Side-chain swaps in a nanobody against a YgiT-type zinc finger domain-containing protein

Target sequence: MMPFTQCPVCSGELAEKQVEKLLRGGCHTAMICVPAEVCLHCGERLYSQDIVRRFEQIRTKLQRQEVSEFQPLGQSFRVAESGLTYDHA

Starting nanobody sequence: QVQLVESGGGLVQAGGSLRLSCGASGTISSFYRMGWYRQASGKQRELVASITSKGTTNYADSVKGRFTISRDNAKNTVYLQMNSLKPEDTAVYYCKARKIRGRLLDDYWGQGTQVTVSS

Folding the sequences together gives this model.
Amino acid sequence: MMPFTQCPVCSGELAEKQVEKLLRGGCHTAMICVPAEVCLHCGERLYSQDIVRRFEQIRTKLQRQEVSEFQPLGQSFRVAESGLTYDHA
Amino acid sequence: QVQLVESGGGLVQAGGSLRLSCGASGTISSFYRMGWYRQASGKQRELVASITSKGTTNYADSVKGRFTISRDNAKNTVYLQMNSLKPEDTAVYYCKARKIRGRLLDDYWGQGTQVTVSS
Repeated sequence: MMPFTQCPVCSGELAEKQVEKLLRGGCHTAMICVPAEVCLHCGERLYSQDIVRRFEQIRTKLQRQEVSEFQPLGQSFRVAESGLTYDHA
Repeated sequence: QVQLVESGGGLVQAGGSLRLSCGASGTISSFYRMGWYRQASGKQRELVASITSKGTTNYADSVKGRFTISRDNAKNTVYLQMNSLKPEDTAVYYCKARKIRGRLLDDYWGQGTQVTVSS
């Protein structure tokens, strides 16, 4: 049996897919679409080292608020506590 | 240490065929996925075809039915048979091999081989 087609977590089959990754730093969030090996059984995502380095570069820019090169997608909001309806506990 | 050696590129007339080969050297380790990418002048590198060690294949839509990827696991060699070549297939073709290491992917690239399809 060849383990090279298996997820390292659950031994399921891997398929290459484009996935959305959300990256947070400081008060900013960025979205990037990247290729990954995705386990068809458990959903584990594997990335190349180059992609992981790019995630860290993006996170660093977000932490430093250096976002002028990023394309705005919209706004994020903090909901005020007076605007929430809670389920009772 | 992994080194990828590509061969089989060249000049061919439209409608013709070429077969690319990519061999891996060093330790005979089983690569999870091997494949071919291409980069035309002024364009981004794109997937052409890939094959897993289990034999599962994936093809770009632009080459389906014309190109066939195959793999000899004993030799760690991947082949790309390119039939019915078109001028738009002109590009540098790169071999790629992928290993799983822990939860990371290690990717290895060849130096590329030029394929030129004349009309």

The site on the target, a YgiT-type zinc finger domain-containing protein, spanned an N-terminal loop and strands bearing both hydrophobic residues (L14, L46, Y47) and acidic ones (E16, E37, E44). All structures and binding outcomes here were computed predictions, and none was measured experimentally. Residues are numbered sequentially along each chain, not by an antibody scheme.

In the starting binder, R33 of CDR1 formed a salt bridge with target E37, while in CDR3, R98 paired with target E16 and E37, and R103 with target E44. Binder S30, Y32, I100 and L105 supplied packing. Each design was made from, and compared with, the best one so far, called the baseline.

The CDR3 swap L104V left the modelled interaction about the same. Leucine had only grazed target Y47 and V52, whereas valine rested against target Q49, and binder R33 added packing and a salt bridge with target E16. These contacts brought no clear benefit, so the starting design remained the baseline.

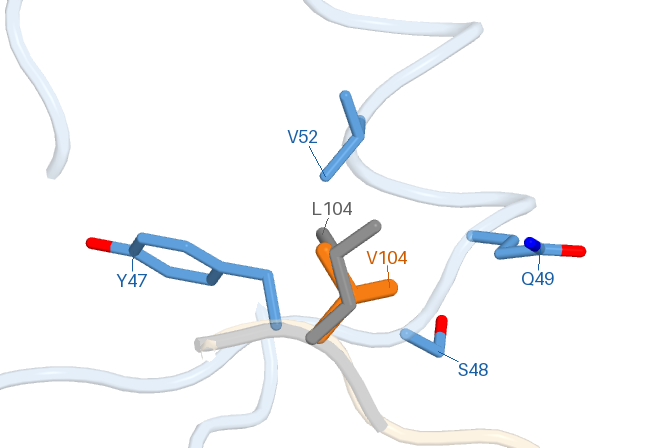
L104V beside target Y47, Q49 and V52, with the old side chain in gray, the new one in orange and target residues in blue. These views use one predicted model apiece and draw its polar contacts as dashes; only those that persist from model to model count as bonds in the text.

I100Y, also in CDR3, caused a large predicted loss. Isoleucine had lain against target L14 and L46, but with tyrosine the binder could not be placed reliably. A bulky ring with a polar hydroxyl may suit this hydrophobic patch poorly, although there were no dependable new contacts to examine.

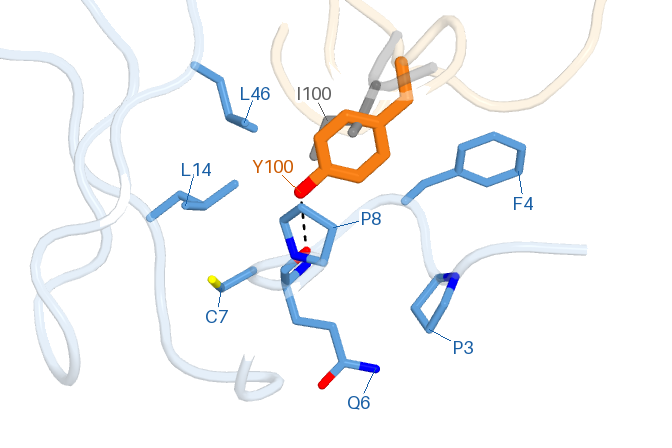
I100Y with target F4, Q6, P8, L14 and L46.

With L105M in CDR3, the modelled interaction became weaker. Leucine had packed against target E37, L46, Y47 and S48, with backbone hydrogen bonds to Y47 and Q49. Methionine reached target A36 but lost the L46 contact and the Q49 bond. The flexible, unbranched chain probably fitted less snugly, and new contacts from binder R33 to target L14 and E16 did not compensate.

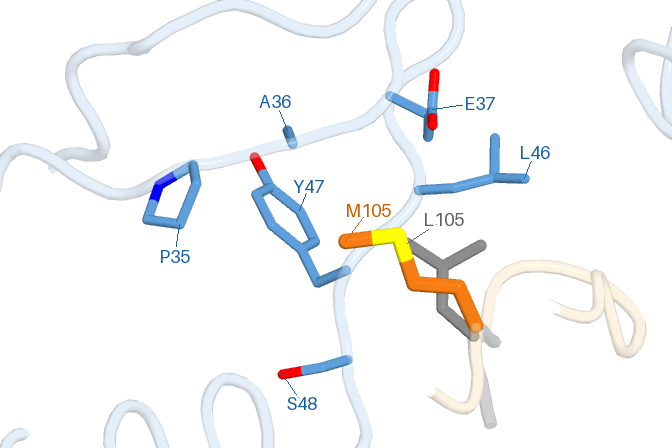
L105M with target A36, E37, L46, Y47 and S48.

The CDR2 swap S53I gave a predicted gain and entered the baseline. Serine had scarcely reached target T5, whereas isoleucine packed against it, plausibly covering the threonine methyl group. Binder R33 also gained a hydrogen bond to the target L14 backbone, plus packing and a salt bridge with target E16. Because the same R33 contacts had accompanied the L105M loss, the T5 packing seemed the likelier cause.

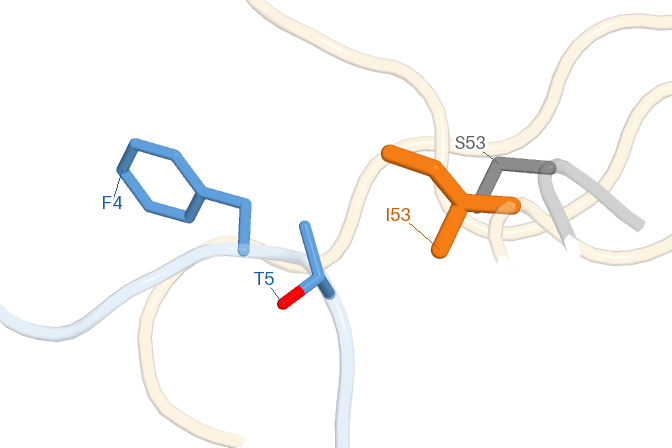
S53I with target F4 and T5.

I100L made little difference to the modelled interaction. In this baseline, isoleucine contacted target F4, Q6, L14 and L46. Leucine kept all but L46, and binder T56 no longer packed against target E13. An aliphatic chain of the same size appeared acceptable, but I100 was retained.

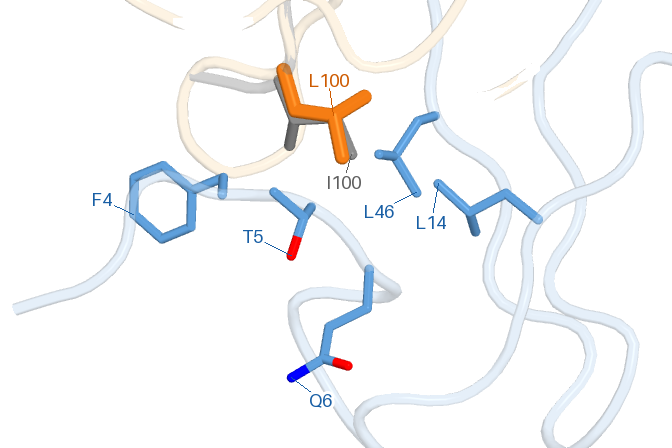
I100L with target F4, Q6, L14 and L46.

A large predicted loss followed R33W in CDR1. Arginine had formed salt bridges with target E16 and E37 and a hydrogen bond to the L14 backbone. The tryptophan design had no trustworthy binding geometry, presumably because a rigid, neutral ring could not replace a flexible cation beside these acidic residues.

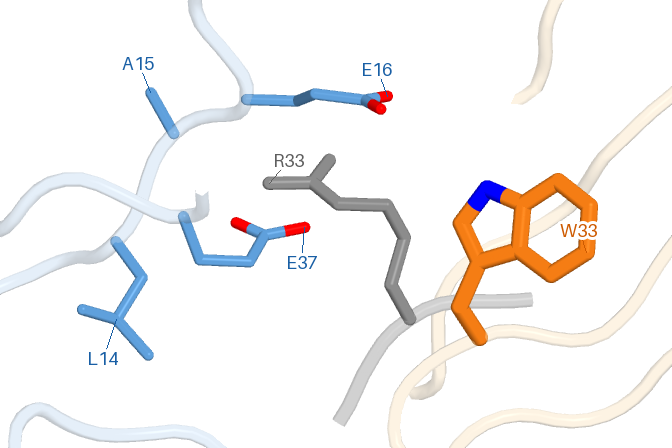
R33W with target L14, A15, E16 and E37.

After L105Y, predicted binding was essentially unchanged, and the baseline stood. Like leucine, tyrosine lay against target E37, L46, Y47 and S48 and made the backbone bond to Y47. Binder R103 gained packing with target E44 and a backbone bond to Y47, while binder T56 lost its packing with target E13. Position 105 apparently had room for a ring.

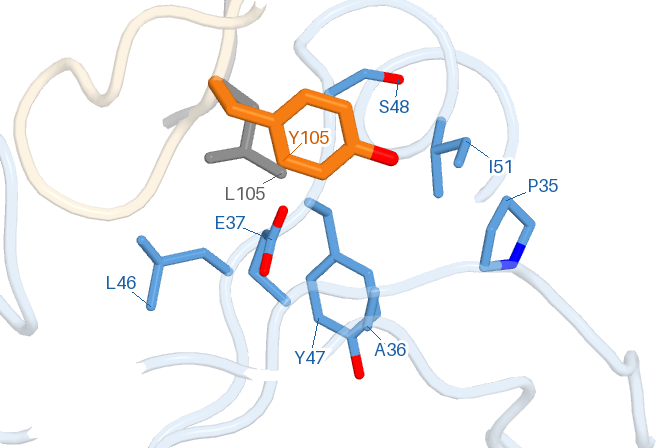
L105Y with target E37, L46, Y47 and S48.

R33A made the modelled interaction much weaker. The salt bridges from this position to target E16 and E37 vanished and the binder shifted, bringing alanine against target F4 and T5. Binder framework residues Y37 and L47 met the target's N-terminal loop, while binder Y32 left target L14 and binder I53 left target T5. The arginine therefore seemed to help set the binder's orientation.

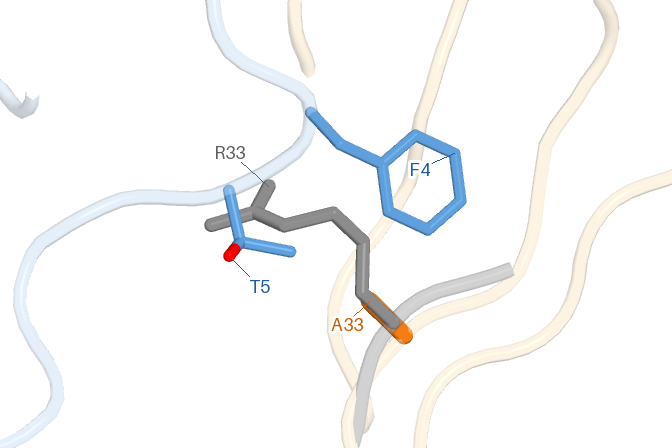
R33A with target F4 and T5, the old binder superposed on the new pose.

I100F produced a predicted loss. Phenylalanine kept the contacts with target F4, Q6, L14 and L46 and added T5, and binder R101 reached target Q49. However, binder R33 lost its bond to the target L14 backbone, and binder T56 its packing with target E13. The ring may have made room for itself at the expense of other parts of the interface.

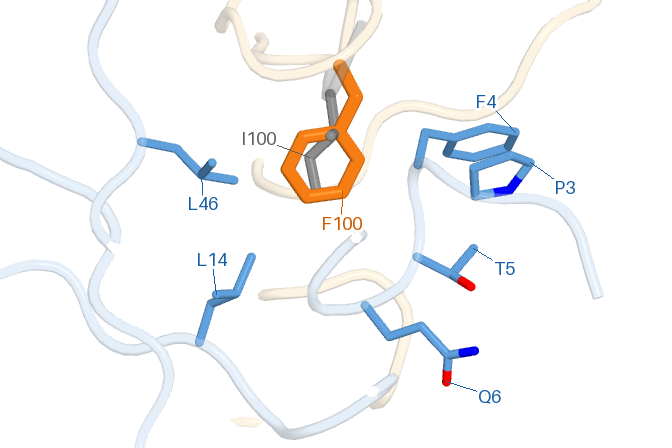
I100F with target F4, T5, Q6, L14 and L46.

The modelled interaction held roughly steady with R103Y in CDR3, and the swap was not carried forward. A salt bridge to target E44 gave way to packing against target P8, V9 and L46. Hydrophobic contact apparently made up for the lost charge pair.

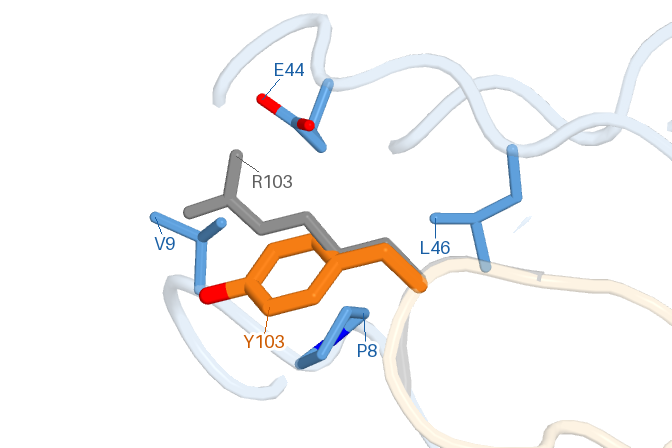
R103Y with target P8, V9, E44 and L46.

D106V in CDR3 strengthened the modelled interaction, making S53I + D106V the baseline. Aspartate had only brushed target Q49, and valine had no persistent partner, so direct contacts did not explain the gain. Elsewhere, binder I100 acquired a backbone hydrogen bond with target F4 and packing with P8, while binder T56 lost its packing with target E13. Valine may have altered the loop's shape, or removing a negative charge may have helped near an acidic surface.

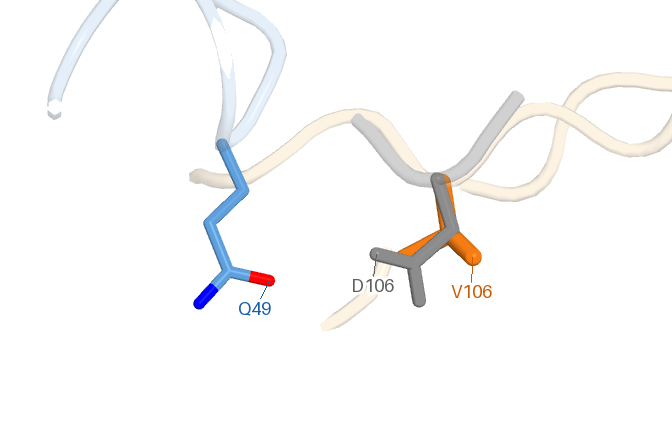
D106V with target Q49.

For L105I, the predicted loss was large. Isoleucine retained leucine's target partners and the backbone bond to Y47, so the local contacts offered no explanation. Further away, binder S29, Y32 and R33 lost packing with target P3, Q6 and E16, respectively. Branching next to the backbone might have changed how the binder sat, loosening CDR1.

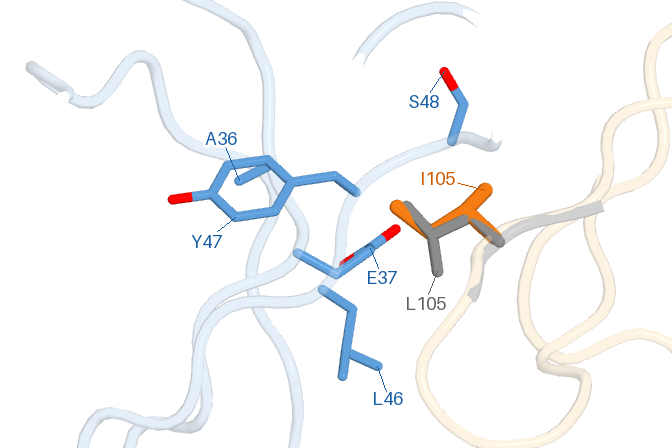
L105I with target E37, L46, Y47 and S48.

I53N weakened the modelled interaction. Asparagine made only glancing contact with target T5, where isoleucine had packed, and binder S29 came away from target P3. Like the original serine, a polar side chain seemed a poorer partner for the threonine methyl group.

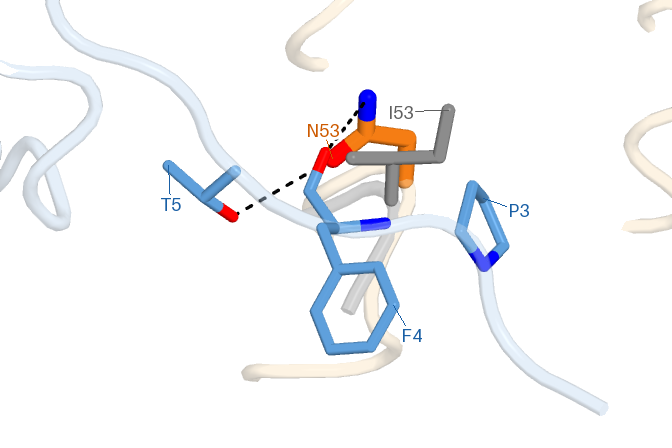
I53N with target P3, F4 and T5.

With R33N, the modelled interaction became far weaker. Asparagine held no lasting contact in place of arginine's links to target L14, E16 and E37. Among other changes, binder R98 lost its salt bridge to target E16, and a new hydrogen bond from binder Y32 to target E37 did not rescue the design. Polarity alone appeared insufficient without arginine's reach and charge.

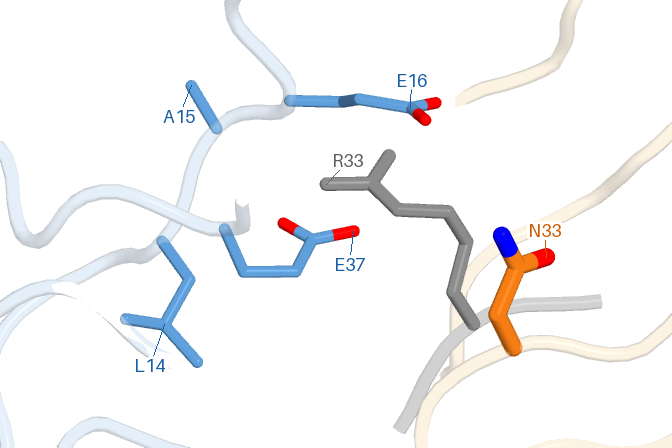
R33N with target L14, A15, E16 and E37.

I53T led to a predicted loss. Threonine hardly met target T5, binder S29 and K99 lost their packing with target P3, and binder Y32 lost that with target Q6. Threonine shares isoleucine's beta branch, so the missing feature was probably nonpolar bulk.

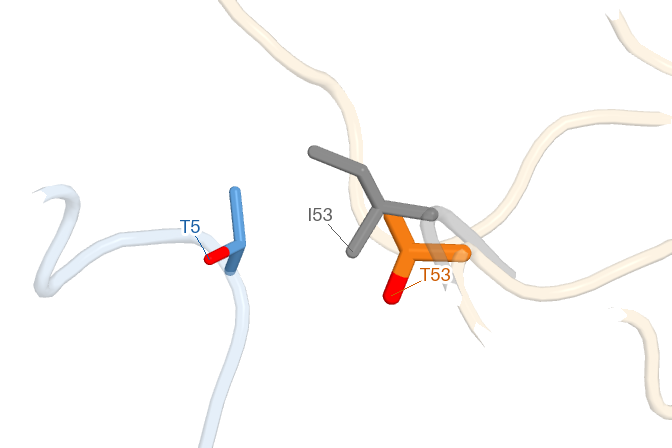
I53T with target T5.

K99Q in CDR3 brought a predicted gain and joined S53I + D106V in the baseline. Both lysine and glutamine rested against target P3, and no contact changed elsewhere, which left the improvement unexplained.

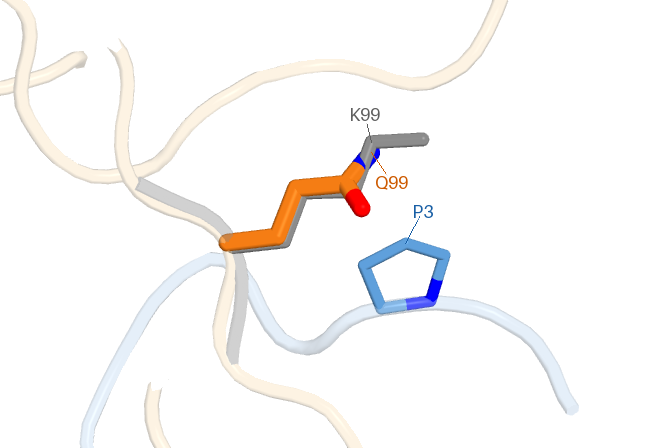
K99Q with target P3.

The modelled interaction was weaker with L105A. Alanine preserved the backbone bond to target Y47 but gave up the packing against E37, L46, Y47 and S48. This suggested that the side chain contributed in its own right, beyond the backbone pairing.

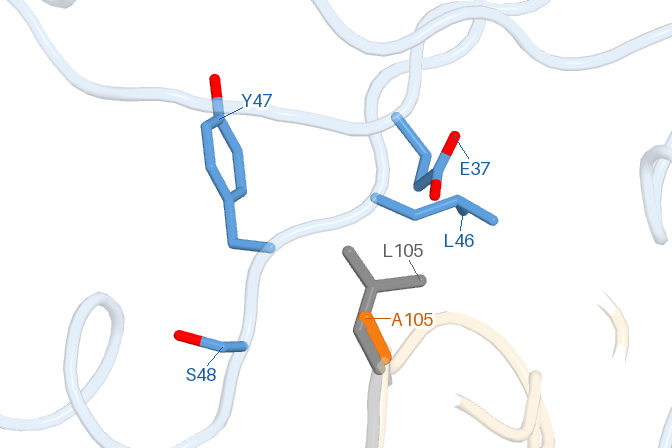
L105A with target E37, L46, Y47 and S48.

I53T, now made on the baseline containing Q99, again gave a predicted loss. Packing against target T5 dwindled to a marginal touch, this time with no other contact changes. That supported the inference that the T5 contact itself mattered.

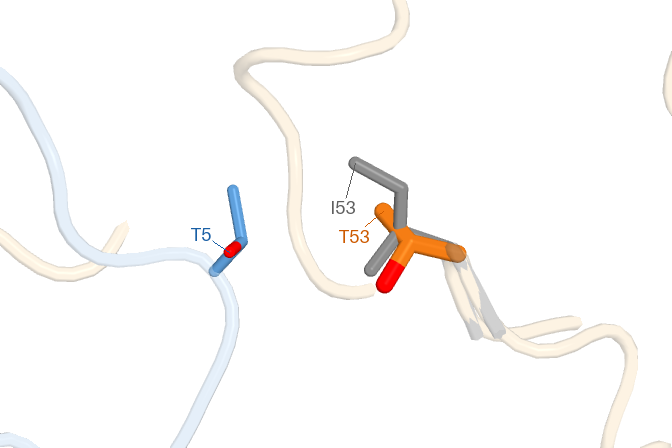
I53T in the Q99 background, with target T5.

The best design overall was S53I + K99Q + D106V. Its modelled interaction was much stronger than that of the starting nanobody, and its interface was predicted with confidence.

Final nanobody sequence: QVQLVESGGGLVQAGGSLRLSCGASGTISSFYRMGWYRQASGKQRELVASITIKGTTNYADSVKGRFTISRDNAKNTVYLQMNSLKPEDTAVYYCKARQIRGRLLVDYWGQGTQVTVSS

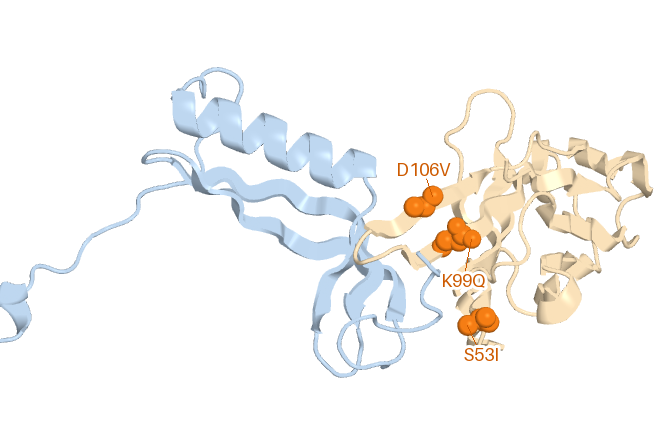
The whole final complex, with the target in pale blue, the binder in pale orange and side chains that differ from the start as orange spheres.

Taken together, the predictions favored a binder that met target E16 and E37 with long, positively charged side chains. Binder R33 and R98 did this, and tryptophan, alanine and asparagine at position 33 each caused a large predicted loss. Binder R98 was never swapped, nor was Y32, which lay against target T5, Q6 and L14, so their importance was inferred from contacts alone. Charge seemed less important at binder position 103, where tyrosine served about as well as arginine.

Around these salt bridges, the predictions favored hydrophobic side chains of particular shapes: isoleucine at binder position 53 against target T5, isoleucine or leucine at 100 against target F4 and L14, and leucine or tyrosine at 105 along target L46 to S48, with backbone pairing to Y47. They also preferred glutamine at binder position 99 and valine at 106, for less certain reasons. The choices they disfavored were giving up R33, small polar residues at 53, aromatic rings at 100, and methionine, alanine or especially isoleucine at 105.